User: How can a nanobody grip a strand surface where greasy side chains lie among polar and charged ones? The target is a FimD/PapC C-terminal domain-containing protein from Morganellaceae.

Target sequence: MKKGYKLLITLKTPDNKEIPLGAKATMGGDTEYLVSNFNTLYFIADKEKGDIRVTWKQDGNMQQCIIRYDITGTLPTNGIYITKLNCQREI

Starting nanobody: QVQLVESGGGLVQAGGSLRLSCAASGIIGSINASGWYRQAPGKERELVAGIAYFFDLEYYADSVKGRFTISRDNAKNTVYLQMNSLKPEDTAVYYCAALVFFSVIKEYWGQGTQVTVSS

Model: It has to cover hydrophobic groups, such as the target's Leu8, Phe38, Tyr42 and Ile82, while leaving polar neighbours access to partners or water. All structures and effects on binding here are computed, not measured, and come from how a model judges the interface. Numbering is sequential along each chain, with no antibody scheme, and mutations are always in the binder.

User: What does p.Ala33Met + p.Ala97Tyr do? Both alanines rest against target Phe38.

Model: Predicted affinity falls, and no reliable binding mode emerges. The space around Phe38 may be too tight for both larger side chains.

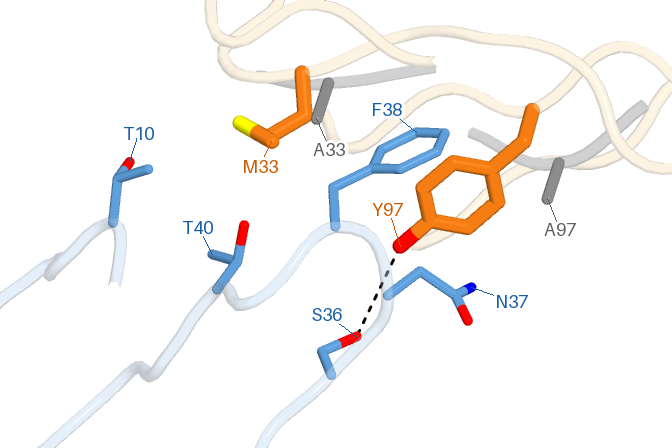
p.Ala33Met + p.Ala97Tyr near target Asn37 and Phe38, with old side chains gray, new ones orange and target residues blue. Here and below, any dashes link polar atoms that lie close in one sampled model; the text counts only contacts that most of the models share.

User: And p.Gly50Met + p.Phe55Leu? In CDR2, Gly50 grazes target Phe38, while Phe55 covers target Thr10, Ile82, Thr83 and Lys84.

Model: Predicted affinity is about unchanged, so the start remains the running best. Met50 reaches Phe38, while Leu55 loses Thr10. A gain and a loss may cancel.

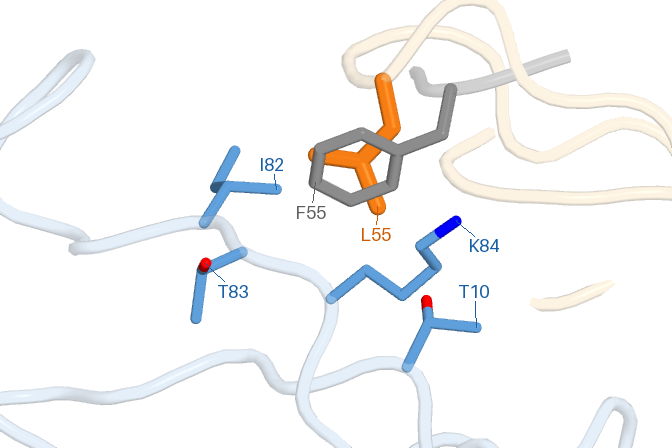
p.Phe55Leu beside target Thr10, Ile82, Thr83 and Lys84.

User: What about p.Ser34Phe + p.Gly35Ile? Both original residues only brush target Phe38.

Model: This mutant underperforms in silico, with no convincing placement. These positions probably face partly into the nanobody, where so much bulk could disturb its packing.

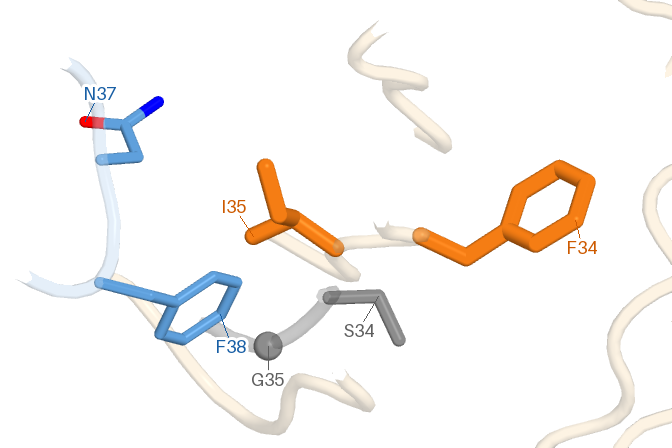
p.Ser34Phe + p.Gly35Ile near target Asn37 and Phe38.

User: Take p.Gly50Leu + p.Phe101Arg. Gly50 skims target Phe38, and Phe101 in CDR3 lies against target Tyr42 and Ile80.

Model: It is expected to be a weaker binder, and its position is uncertain. Arginine may suit that hydrophobic patch poorly, though Leu50 could also contribute.

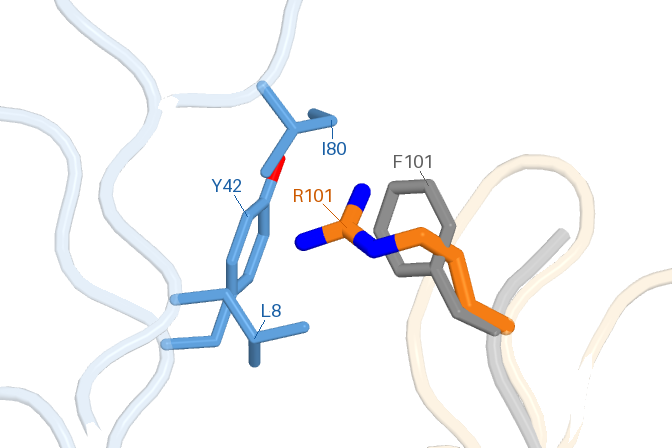
p.Phe101Arg, overlaid on the earlier pose, with target Leu8, Tyr42 and Ile80.

User: How does p.Ser34Trp + p.Phe55Leu fare? Ser34 hardly meets target Phe38, and Phe55 spans target Thr10 and Ile82 through Lys84.

Model: The predicted effect is negative, with no dependable pose. Leu55 was tolerated alongside Met50, so suspicion falls on the large ring at 34.

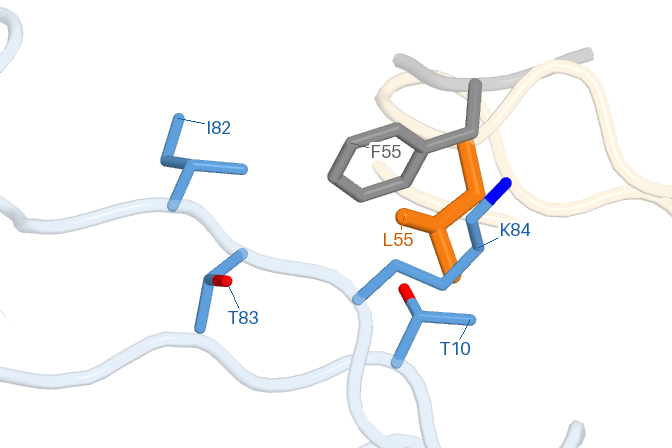
p.Phe55Leu, overlaid on the earlier pose, with target Thr10, Ile82, Thr83 and Lys84.

User: And p.Phe55Asn + p.Leu57Phe? Phe55 covers that same patch, and Leu57 touches target Lys12.

Model: The pair is expected to reduce affinity, and the complex is not confidently placed. Small, polar asparagine may cover Ile82 poorly, but Phe57's part cannot be separated.

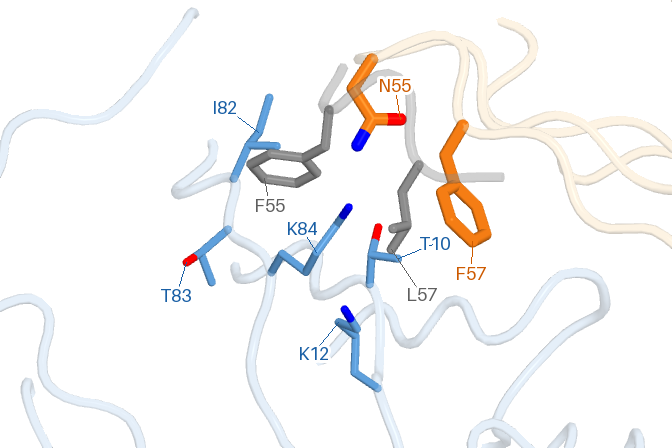
p.Phe55Asn + p.Leu57Phe near target Thr10, Lys12, Ile82 and Lys84.

User: What of p.Leu99Tyr + p.Glu107Asp in CDR3? Leu99 nestles among target Ser36, Asn37, Phe38 and Thr40, and Glu107 hydrogen-bonds to Ser36.

Model: Predicted affinity drops, leaving no trustworthy pose to inspect. Tyrosine may be too large for leucine's niche, or aspartate may fit poorly.

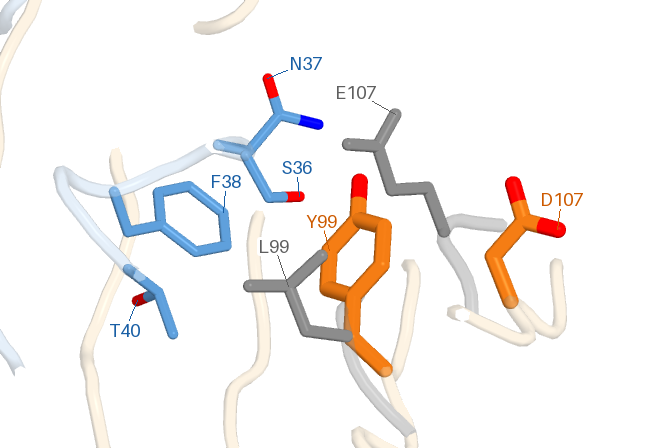
p.Leu99Tyr + p.Glu107Asp with target Ser36, Asn37, Phe38 and Thr40.

User: Consider p.Phe54Trp + p.Phe55Trp. Both rings touch target Ile82, and Phe55 also meets Thr10, Thr83 and Lys84.

Model: This mutant outperforms the start in silico and becomes the running best. The tryptophans keep those contacts, and Trp55 adds a hydrogen bond to Thr10. Indole offers a broad face and an NH donor, which plausibly suits this mixed surface.

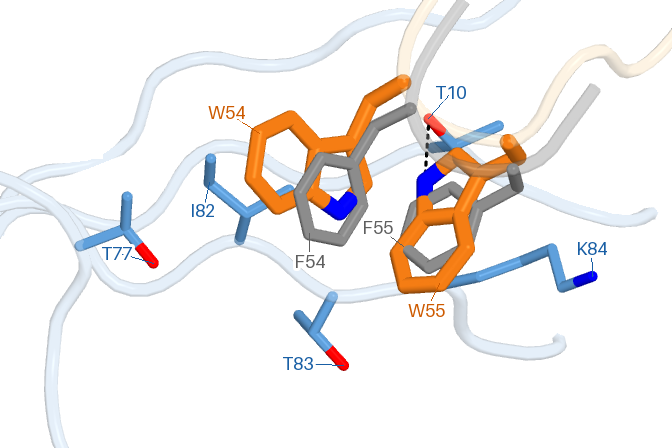
p.Phe54Trp + p.Phe55Trp with target Thr10, Ile82, Thr83 and Lys84.

User: On that background, what does p.Ser34Met + p.Ile105Leu do? Ser34 grazes target Phe38, and Ile105 now contacts target Leu8 and Tyr42.

Model: Predicted affinity rises, and both mutations carry forward. Leu105 adds target Thr40, and binder Tyr37 gains a hydrogen bond to Phe38's backbone. Met34 still scarcely meets the target, so any help from it is probably indirect; leucine may simply fit better.

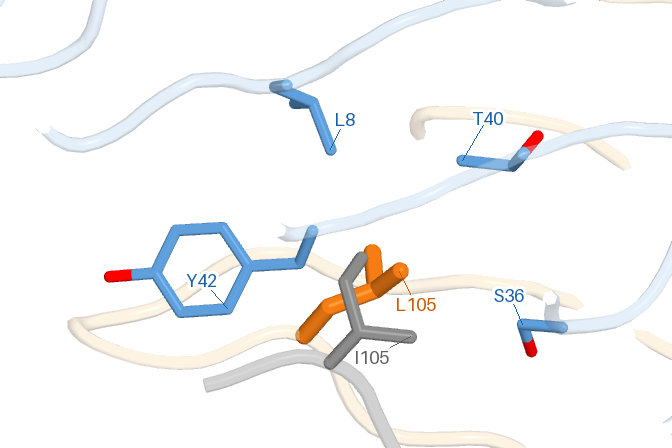
p.Ile105Leu among target Leu8, Ser36, Thr40 and Tyr42.

User: And p.Tyr59Arg alone? Tyr59 leans on target Phe38 and Asn39.

Model: It is expected to enhance affinity and joins the running best. Arg59 gives up Phe38, keeps Asn39 and hydrogen-bonds to the backbone of target Leu11. Its long reach to that backbone likely outweighs the lost ring contact.

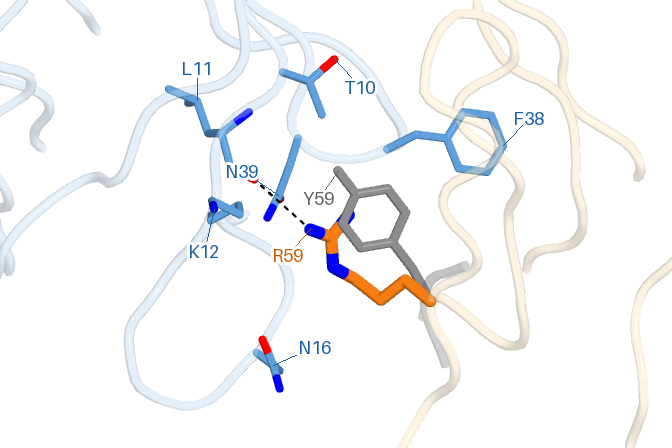
p.Tyr59Arg near target Leu11, Phe38 and Asn39.

User: What about p.Asn32Ile + p.Leu57Glu? Asn32 now only brushes target Leu8 and Thr40, and Leu57 target Thr10 and Lys84.

Model: The predicted effect is positive, so both stay. Ile32 packs against Leu8, and Glu57 forms a salt bridge with Lys84. Each matches its partner's chemistry, though their shares are unknown.

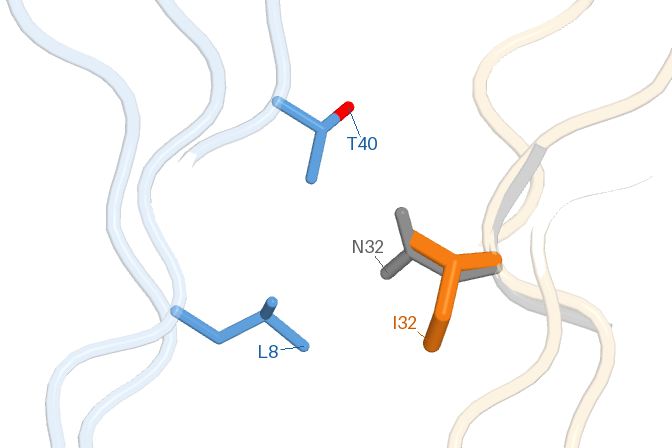
p.Asn32Ile beside target Leu8 and Thr40.

User: Take p.Trp54Asp + p.Ala97Leu. Trp54 covers target Ile82, and Ala97 touches target Phe38.

Model: This is expected to be a much weaker binder than the running best. Asp54 nearly loses Ile82. Leu97 contacts target Asn37 and Phe38, but binder Tyr37 trades its hydrogen bonds to target Glu18 and Phe38's backbone for one to Asn37. Lost hydrophobic cover and crowding may both matter.

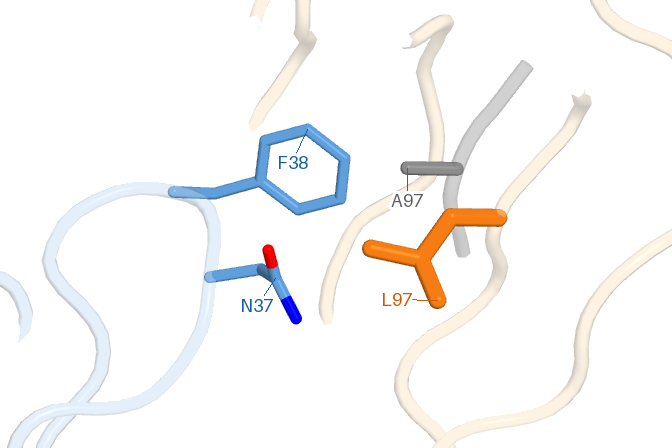
p.Ala97Leu beside target Asn37 and Phe38.

User: And p.Ala33Arg + p.Met34Ala? Ala33 sits against target Phe38, which Met34 only skims.

Model: Predicted affinity falls sharply. Arg33 hydrogen-bonds to target Thr10 and Thr40, while binder Trp55 loses Thr10 altogether, and Ala34 stays marginal. Arginine may displace a better partner, and removing methionine could cost internal support.

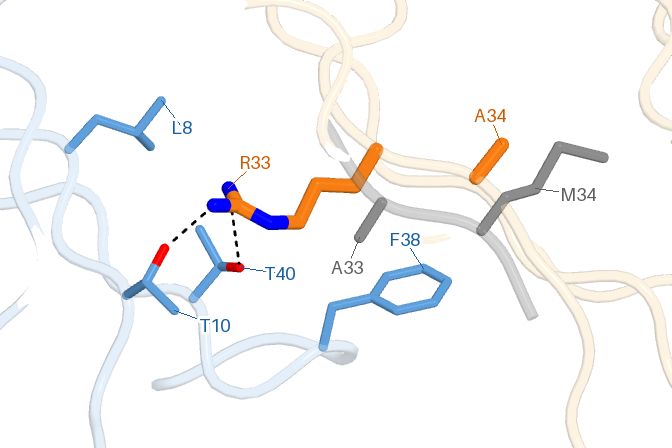
p.Ala33Arg + p.Met34Ala with target Leu8, Thr10, Phe38 and Thr40.

User: How about p.Trp54Ser + p.Glu107Leu? Trp54 lies on target Ile82; Glu107 touches target Ser36 and Asn37, hydrogen-bonding to the latter's backbone.

Model: It underperforms badly in silico. Ser54 hardly reaches Ile82, Leu107 touches Asn37 without a hydrogen bond, and binder Trp55 loses its bond to target Thr10. Both mutants shrinking position 54 suffer heavily, suggesting the ring matters, though neither isolates it.

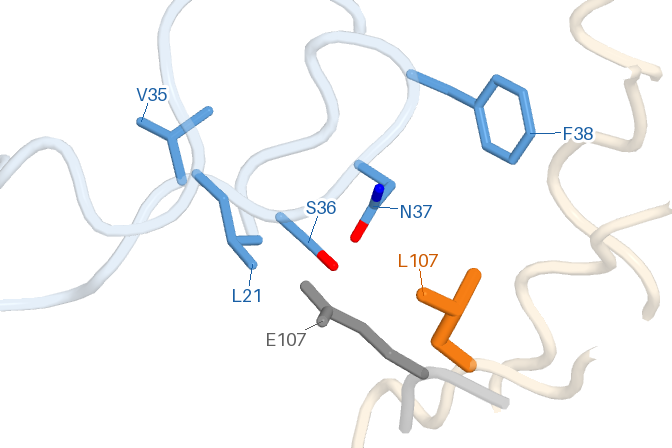
p.Glu107Leu near target Ser36, Asn37 and Phe38.

User: What does p.Phe101Asp do alone? Phe101 rests on target Tyr42 and Ile80.

Model: It is expected to reduce affinity. Asp101 makes no lasting contact, and although binder Phe102 picks up target Leu8 and Ile82, that apparently cannot compensate. This patch seems to need hydrophobic cover.

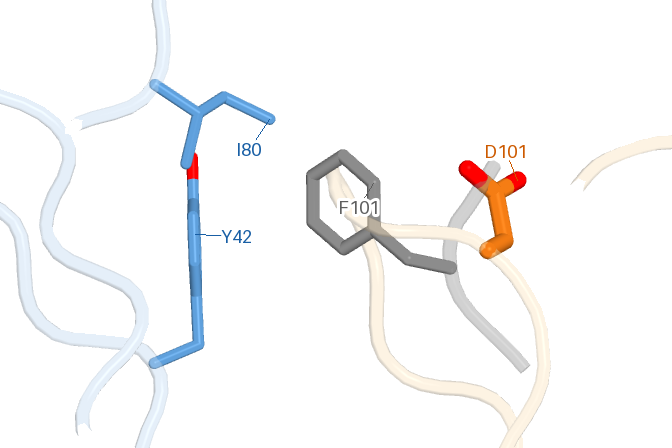
p.Phe101Asp with target Tyr42 and Ile80.

User: And p.Gly50Ile + p.Phe101Asp? Gly50 lies just within reach of target Phe38, and Phe101 covers Tyr42 and Ile80.

Model: Predicted affinity falls steeply, and no credible pose remains. The loss exceeds that of Asp101 alone, implicating Ile50. Its branched side chain may crowd a space that accommodated flexible methionine.

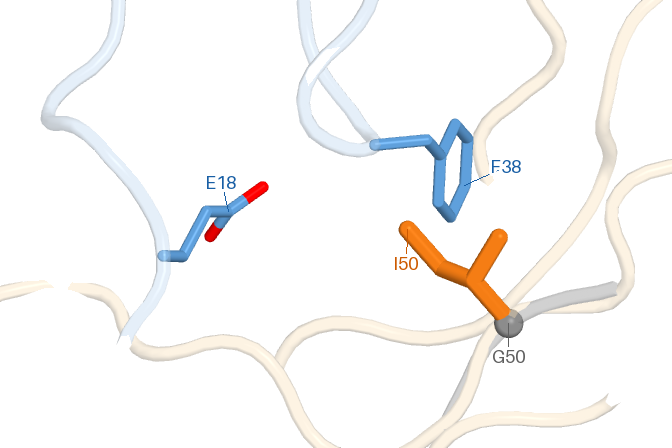
p.Gly50Ile, overlaid on the earlier pose, with target Glu18 and Phe38.

User: What about p.Val104Arg + p.Glu107Thr? Val104 has no stable target contact, while Glu107 meets target Ser36 and bonds to Asn37's backbone.

Model: This is expected to be a stronger binder and becomes the running best. Thr107 hydrogen-bonds to target Asn37, as does binder Tyr37, and binder Leu105 gains contacts with target Thr40 and Leu41. A compact hydroxyl side chain may suit Asn37. Arg104 makes no lasting contact, so the contacts do not explain any role it has.

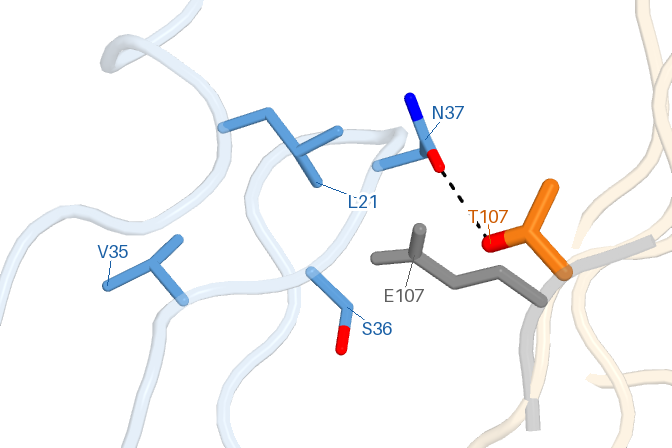
p.Glu107Thr near target Val35, Ser36 and Asn37.

User: Which design is best overall?

Model: That latest mutant, which far outperforms the start in silico and has a confidently modelled interface. It carries p.Asn32Ile + p.Ser34Met + p.Phe54Trp + p.Phe55Trp + p.Leu57Glu + p.Tyr59Arg + p.Val104Arg + p.Ile105Leu + p.Glu107Thr.

Final sequence: QVQLVESGGGLVQAGGSLRLSCAASGIIGSIIAMGWYRQAPGKERELVAGIAYWWDEERYADSVKGRFTISRDNAKNTVYLQMNSLKPEDTAVYYCAALVFFSRLKTYWGQGTQVTVSS

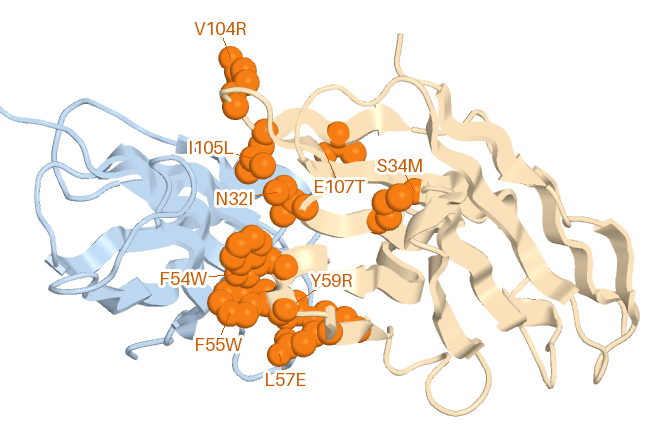
The final complex, with the target pale blue, the binder pale orange and side chains differing from the start as orange spheres.

User: So what does this target want from a binder?

Model: The predictions favor hydrophobic cover from binder Trp54 and Trp55 over target Ile82, Phe101 over target Tyr42 and Ile80, and Ile32 and Leu105 against target Leu8. Around target Phe38, they favor keeping binder Ala33, Ala97 and Leu99, with framework Tyr37 and Leu47 also in contact.

They also favor well-placed polar partners: binder Trp55 for target Thr10, Glu57 for Lys84, Arg59 for Leu11's backbone, and Thr107 for Asn37.

They disfavor charge at binder position 101 and, less certainly because the evidence comes from paired mutations, small polar residues at 54 or 55, extra bulk at 33, 35, 97 or 99, aromatic rings at 34 and branched side chains at 50.